A lysine near the amino terminus of the target, the replicative helicase inhibitor G39P N-terminal domain-containing protein, stood out at the binding site because it met both acidic and nonpolar side chains of a 65-residue minibinder. All structures were computed, and each verdict below rests on a prediction of the interface rather than a measured affinity.

Target sequence: MNKVETAEILSVLKAAYPQFYSNIGSAEANKIVNLWAEMFEDESLRDVALAVKSMLASRTNTFPPNIGEVKAQLVKMRTPNEMTAQEAWNLVAKAIRNGVYGSQEEFQKLPKNVQRLVGSPQQIREWALMEADTVSSVIASNFQRSYNVRQQSDKEYAALPSSVKQMVTGLADRLAMGDGT

Starting binder sequence: SMADETLATADQLDTAADEREADGLVTPDQANEARALITKLRANKNSPEATVDKIIGQIIHILLA

The two are predicted to dock like this:
Amino acid sequence: MNKVETAEILSVLKAAYPQFYSNIGSAEANKIVNLWAEMFEDESLRDVALAVKSMLASRTNTFPPNIGEVKAQLVKMRTPNEMTAQEAWNLVAKAIRNGVYGSQEEFQKLPKNVQRLVGSPQQIREWALMEADTVSSVIASNFQRSYNVRQQSDKEYAALPSSVKQMVTGLADRLAMGDGT
Amino acid sequence: SMADETLATADQLDTAADEREADGLVTPDQANEARALITKLRANKNSPEATVDKIIGQIIHILLA
Repeated sequence: MNKVETAEILSVLKAAYPQFYSNIGSAEANKIVNLWAEMFEDESLRDVALAVKSMLASRTNTFPPNIGEVKAQLVKMRTPNEMTAQEAWNLVAKAIRNGVYGSQEEFQKLPKNVQRLVGSPQQIREWALMEADTVSSVIASNFQRSYNVRQQSDKEYAALPSSVKQMVTGLADRLAMGDGT
Repeated sequence: SMADETLATADQLDTAADEREADGLVTPDQANEARALITKLRANKNSPEATVDKIIGQIIHILLA
């Protein structure tokens, strides 16, 4: 959003939470608008307005939504049919049933986000050769925990504006260069 | 360019002033105060970014505060 579009969003929040936004001077209001515009630089007014209005319809908190809450709502709206960790494991468990001789075929059928966590067709075969109780308890639990961690990390990164992502990448590059001495 | 971005912002603010006045969200006096500042904004299209930002903030405060 540009600065004018961002100010329109903040005017909606002011209408909904007038006591919280009362007595804000022009200079303070300008700083708030600039921060929100930076944080939502990659977002359209339409999408942010839908996210904000959707939150206002169900929100019971007396405080207005902050930047992080609006970002989370945008991610939620864009992933309405997101697969749970249990559903992801069910796909892997199905692949394991044919994993001794069919590991390559079964691995290729898996969604890419699941393939990344499994790692290789060989892993499917290895799990297919393990005791069923070990797979359904230890392997399943470890996979589901890793799925949830990865999914949350991907959502947090996707919520960052492009300018912030560039700064994070630049920091990681500087730290890697420092280790490469 | 920054000057082109400033002129595009001024056009958006003119539209916002007209729409908000038509909808009764600002008074005619508030809309005219905002339009005077929009004229000042256009006149400052080549001014330092801090000057341009301050004028934009004043307009937004009248129209959308």

That lysine, Lys3, formed a salt bridge with binder Asp53 and lay against Ile56 and Ile60, all in the binder's third helix. Binder His61, Leu64 and the terminal Ala65 extended this surface, while Gln12 and Leu13 in the first helix met target Asn2 and Val4, respectively. Each variant was made from, and compared with, the best design up to that point, termed the parent sequence.

## Variant 1: Ala65Asp

Under Ala65Asp, the predicted interface became neither stronger nor weaker. The binder's last residue exchanged a backbone hydrogen bond to target Lys14 for a salt bridge with it, while binder His61 lost contact with target Gly25. The new charge pair brought no evident net benefit, and the substitution was not kept.

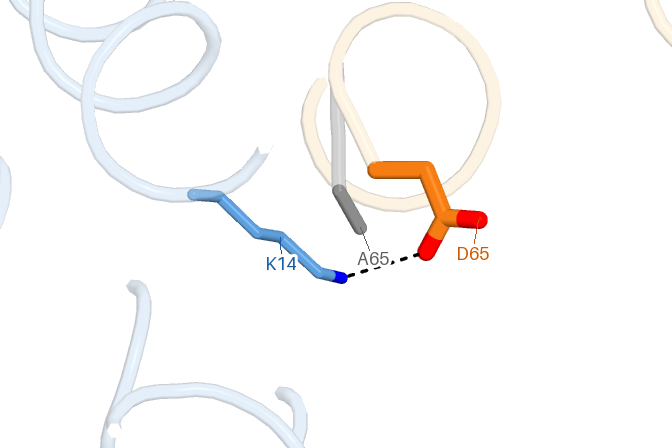
Ala65Asp beside target Lys14, with the old side chain in gray, the new one in orange and the target in blue. Dashes in these pictures mark polar contacts in a single prediction; some don't hold up in repeat predictions, and the text doesn't count them.

## Variant 2: His61Asn

Calculations indicated that His61Asn disfavored complex formation. The histidine had rested against target Gly25 and Ser26, where a loop enters a helix, and the variant could not be placed reliably on the target. A small amide may cover this stretch less well than a flat imidazole ring.

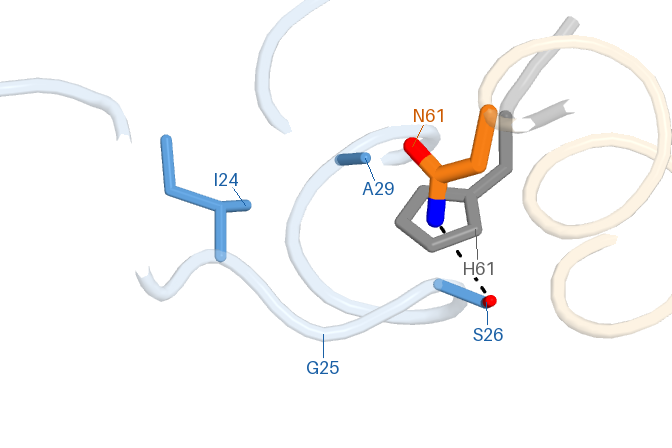
His61Asn with target Ile24, Gly25, Ser26 and Ala29.

## Variant 3: Asp53Glu

With Asp53Glu, predicted recognition of the target deteriorated. The aspartate had combined its salt bridge to target Lys3 with hydrogen bonds to Asn30 and Asn34, whereas glutamate gave no dependable binding geometry. Because the charge was conserved, the result suggested that one extra methylene put the carboxylate out of register with these partners.

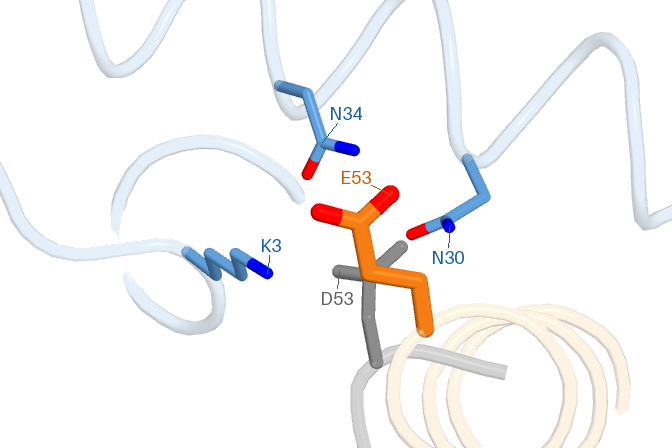
Asp53Glu with target Lys3, Asn30 and Asn34.

## Variant 4: Leu13Asp + Asp53Val

Where Leu13Asp + Asp53Val was introduced, modelled affinity slipped. One substitution put a charge where leucine had touched the nonpolar target Val4, and the other removed the carboxylate serving target Lys3, Asn30 and Asn34. The resulting complex was uncertain, and either change could have been responsible.

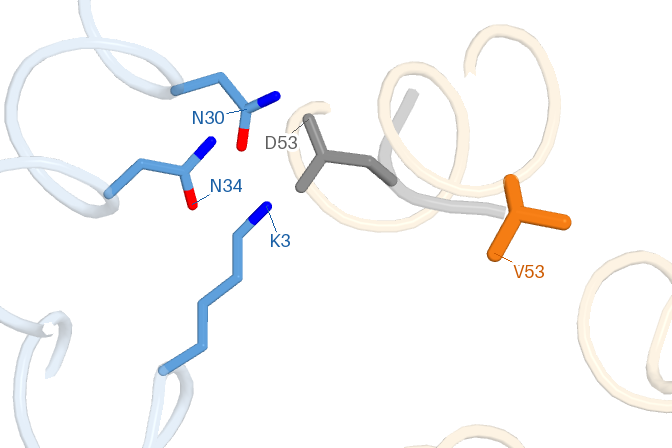
Asp53Val, with the variant superimposed on the parent's pose, near target Lys3, Asn30 and Asn34.

## Variant 5: Asp53Ser

Asp53Ser was expected to lower affinity for the target. No well-defined complex emerged. Serine can form hydrogen bonds, but it is uncharged and shorter than aspartate, so it could not retain the salt bridge to target Lys3 and probably could not span Asn30 and Asn34.

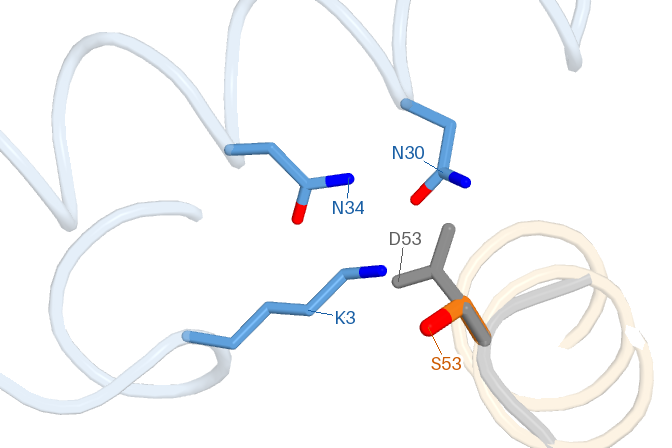
Asp53Ser, overlaid on the parent's pose, with target Lys3, Asn30 and Asn34.

## Variant 6: Thr9Asn + Leu64Gln

Under Thr9Asn + Leu64Gln, the computed interface became weaker. Binder Thr9 had only grazed target Val4, whereas Leu64 had lain along target Ala7, Glu8 and Ser11. Loss of that nonpolar cover was a plausible cause, but the substitutions were not tested separately and the variant's placement was unreliable.

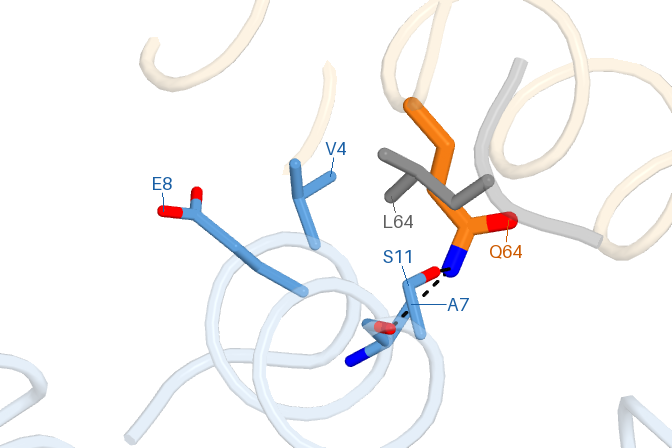
Leu64Gln with target Val4, Ala7, Glu8 and Ser11.

## Variant 7: Thr15Ser

Calculations indicated that Thr15Ser was neutral toward complex formation. Neither side chain at this first-helix position made lasting contact with the target, consistent with the lost methyl group mattering little. The parent sequence was retained.

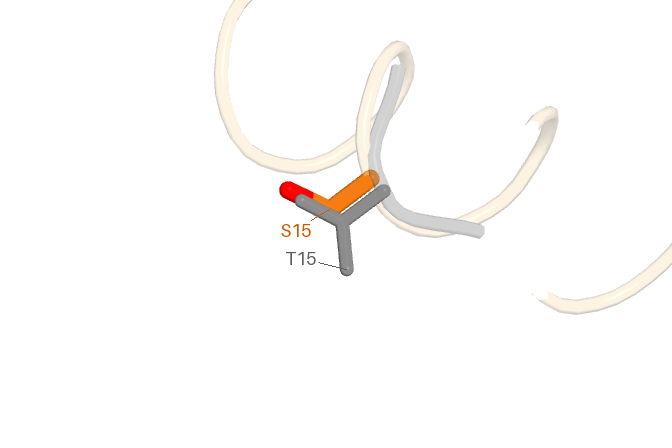
Thr15Ser, with no target residue near enough to be drawn.

## Variant 8: Gln12Met

With Gln12Met, recognition of the target was predicted to deteriorate. Glutamine had formed a hydrogen bond to target Asn2, and the methionine variant had no trustworthy bound arrangement. A wholly nonpolar side chain may be a poor match for this polar neighbor.

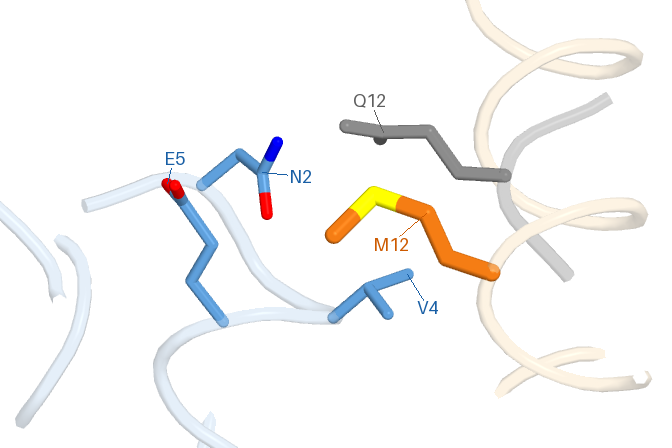
Gln12Met with target Asn2, Val4 and Glu5.

## Variant 9: Ile56Tyr

Where Ile56Tyr was made, predicted affinity fell. Isoleucine had leaned against target Lys3, whose long hydrocarbon stem suits an aliphatic partner. The larger phenol ring may have crowded that spot, although the model was too uncertain to show it.

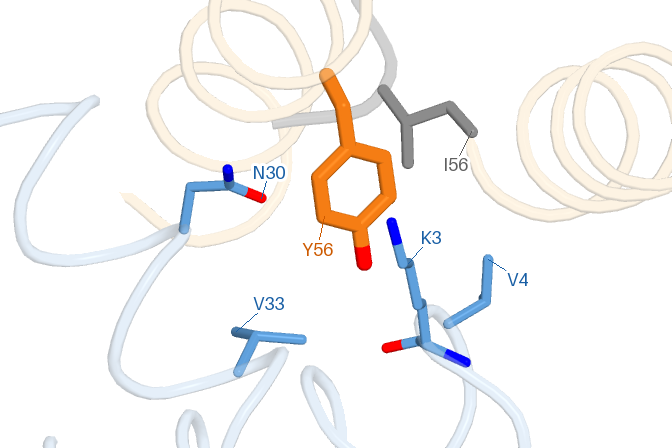
Ile56Tyr with target Lys3, Val4, Asn30 and Val33.

## Variant 10: Ala16Lys

Ala16Lys was expected to raise affinity for the target. Alanine had made no persistent contact from the first helix, but lysine reached target Glu8, lying against it and forming a salt bridge. Added reach and complementary charge apparently outweighed the loss of the backbone hydrogen bond from binder Ala65 to target Lys14. This variant became the parent sequence.

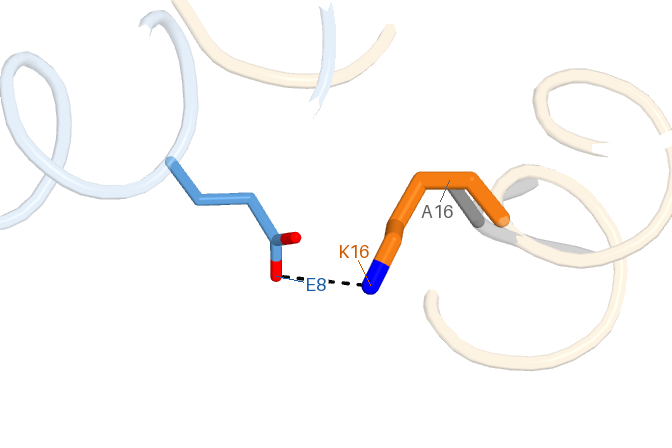
Ala16Lys with target Glu8.

## Variant 11: Ile60Trp

Under Ile60Trp, the predicted interface became far weaker. Isoleucine had sat against target Lys3 and Ala7, in the middle of the third helix's binding face, and with tryptophan the binder could not be positioned with confidence. The bulky indole probably kept the helices from approaching closely.

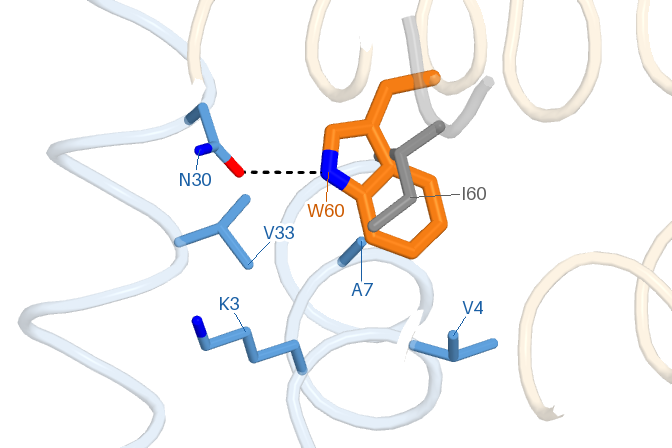
Ile60Trp with target Lys3, Val4, Ala7, Asn30 and Val33.

## Variant 12: Ala65Phe

Calculations indicated that Ala65Phe strongly favored complex formation. Whereas alanine had only brushed target Lys14, phenylalanine settled against Leu10, Ala29 and Val33 and restored the backbone hydrogen bond to Lys14. Binder His61 also gained a hydrogen bond to the backbone of target Ile24. Burial of this nonpolar patch between two target helices likely contributed to the gain, and the variant became the parent sequence.

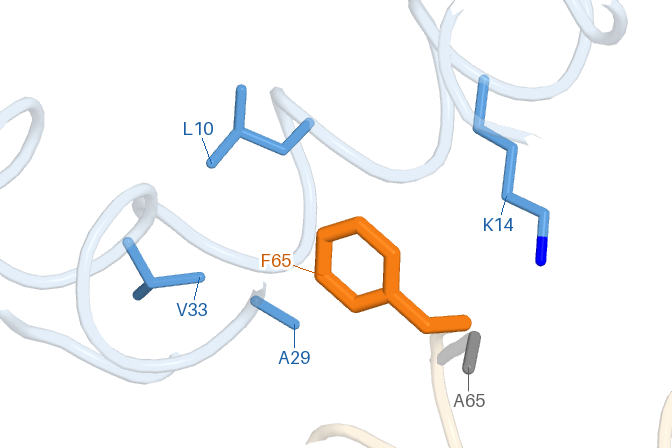
Ala65Phe with target Leu10, Lys14, Ala29 and Val33.

## Variant 13: Asp53Gln + Lys54Gln

With Asp53Gln + Lys54Gln, modelled recognition deteriorated sharply. Binder Gln53 formed hydrogen bonds to target Lys3, but the salt bridge and the bonds to Asn30 and Asn34 were gone. Position 54 lost only a marginal contact with target Asn30. The earlier single substitutions pointed to Asp53 as the likelier cause, though this pair did not isolate it.

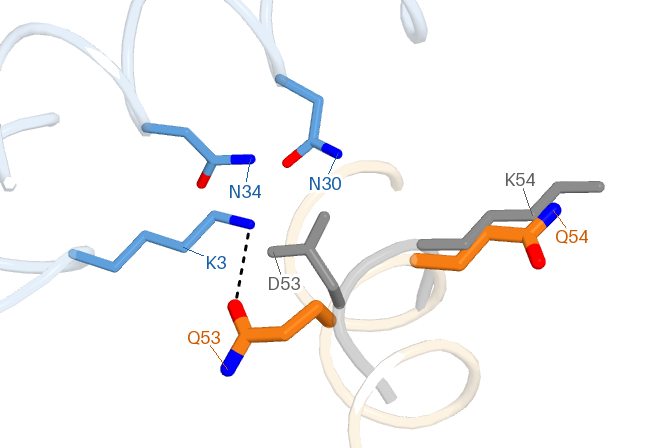
Asp53Gln + Lys54Gln with target Lys3, Asn30 and Asn34.

## Variant 14: Ile60Ala

Where Ile60Ala was made, computed affinity declined. Alanine lost the contact with target Lys3 and scarcely reached Ala7, and binder Leu64 parted from target Ser11. Binder Phe65 picked up target Lys14, Tyr21 and Ile32, apparently without compensating. Together with the tryptophan result, this suggested that position 60 needed a side chain of intermediate size.

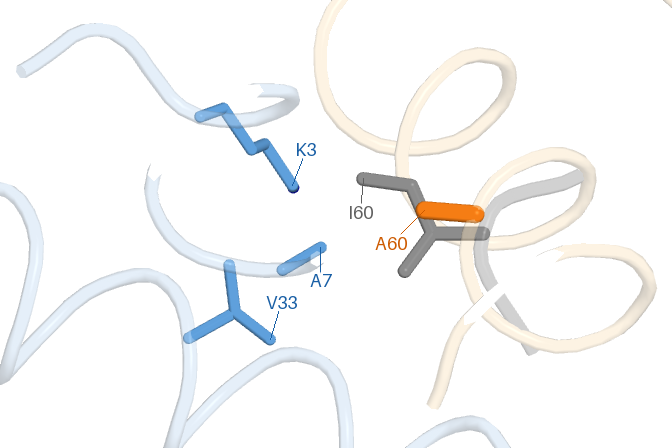
Ile60Ala with target Lys3, Ala7 and Val33.

## Variant 15: Gly57Tyr

Gly57Tyr was expected to lower affinity greatly. Glycine, in the third helix, had made only glancing contact with target Lys3, Ser26 and Asn30. Tyrosine pressed against target Lys3, Asn30, Val33 and Asn34 and formed a hydrogen bond to Asn34. However, binder Asp53 lost its bonds to both asparagines, and binder Lys16 no longer lay against target Glu8. The ring seemed to gain its contacts by displacing more valuable ones.

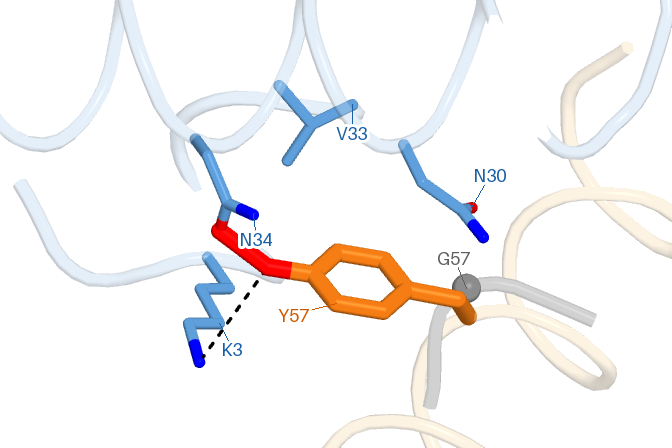
Gly57Tyr with target Lys3, Asn30, Val33 and Asn34.

## Variant 16: Gln12Arg + Leu64Phe

Under Gln12Arg + Leu64Phe, the predicted interface became stronger. Arginine replaced the hydrogen bond to target Asn2 with close packing and kept the contact that glutamine made with Val4 in the parent sequence. Phenylalanine covered target Glu8 as well as Ala7 and Ser11, which the parent's leucine had touched, and binder Ile60 gained target Val33. Broader surface contact may explain the gain, but neither substitution could be credited alone. Both entered the parent sequence.

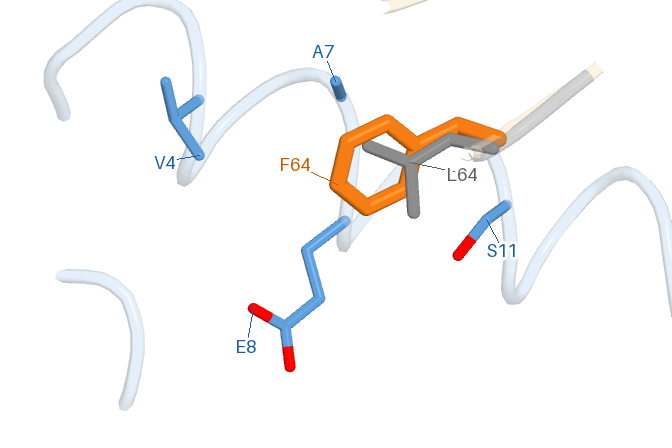
Leu64Phe with target Val4, Ala7, Glu8 and Ser11.

## Variant 17: Phe65Met

Calculations indicated that Phe65Met was roughly neutral toward complex formation. Methionine kept the backbone hydrogen bond to target Lys14 but lacked the ring's contacts with Leu10, Ala29 and Val33. The contacts did not explain this tolerance, although both side chains are large and nonpolar. Phenylalanine was retained.

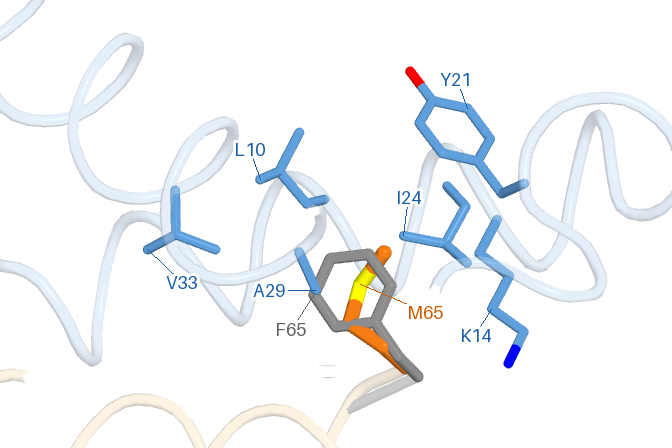
Phe65Met with target Leu10, Lys14, Tyr21, Ile24, Ala29 and Val33.

## Variant 18: Arg20Thr

With Arg20Thr, predicted recognition continued essentially unaltered. This first-helix arginine had only skimmed target Ser11, and threonine made no stable contact, so there was probably little to lose. The substitution was not carried forward.

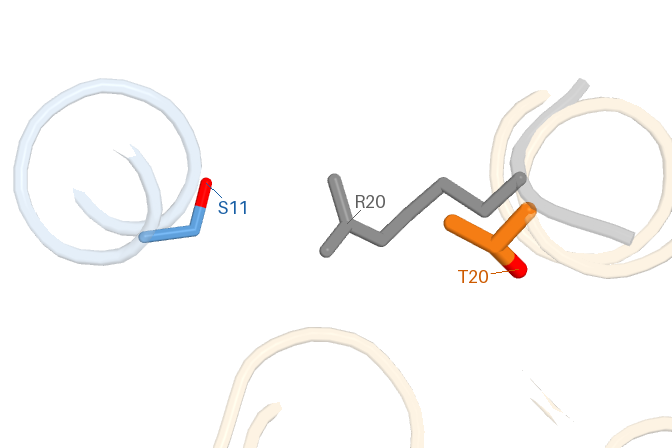
Arg20Thr with target Ser11.

## The final design and the target's preferences

The best design was variant 16, which carried Gln12Arg + Ala16Lys + Leu64Phe + Ala65Phe. It was modelled with confidence and was predicted to bind far better than the starting binder.

Final binder sequence: SMADETLATADRLDTKADEREADGLVTPDQANEARALITKLRANKNSPEATVDKIIGQIIHILFF

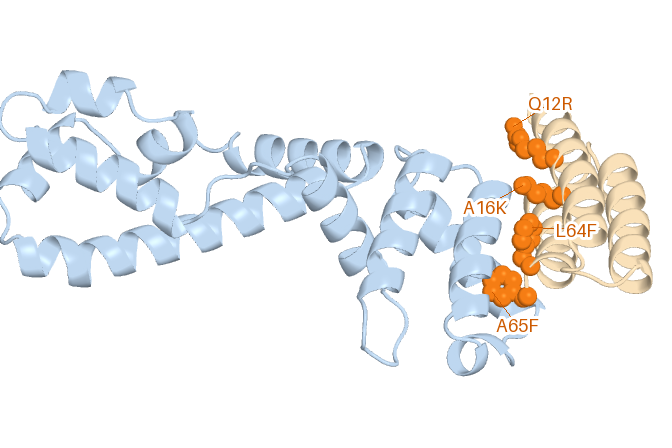
The whole final complex, with the target in pale blue, the binder in pale orange and side chains that differ from the start as orange spheres.

The predictions favored a closely fitted third helix. Binder position 53 called for aspartate, whose charge and length appeared to suit target Lys3, Asn30 and Asn34. Isoleucines were preferred at 56, against target Lys3, and at 60, against Lys3, Ala7 and Val33, with glycine at 57 leaving room between the helices. Histidine at 61 suited the target stretch from Ile24 to Ser26.

At the binder's end, the predictions favored large nonpolar side chains: phenylalanine at 64 over target Ala7, Glu8 and Ser11, and phenylalanine at 65 against Leu10, Ala29 and Val33, with methionine at 65 faring about as well. In the first helix, they favored lysine at 16 opposite target Glu8, alongside Leu13 and Arg12 on target Val4, although Arg12 and Phe64 were supported only as a pair. Binder positions 15 and 20 tolerated the changes tried.

The predictions argued against replacing binder Asp53, even with glutamate, against bulky aromatics at 56, 57 or 60, against shrinking Ile60 or His61, and against methionine at 12. Polar replacements for the leucines at 13 and 64 were also suspect, though each was tested only alongside another substitution.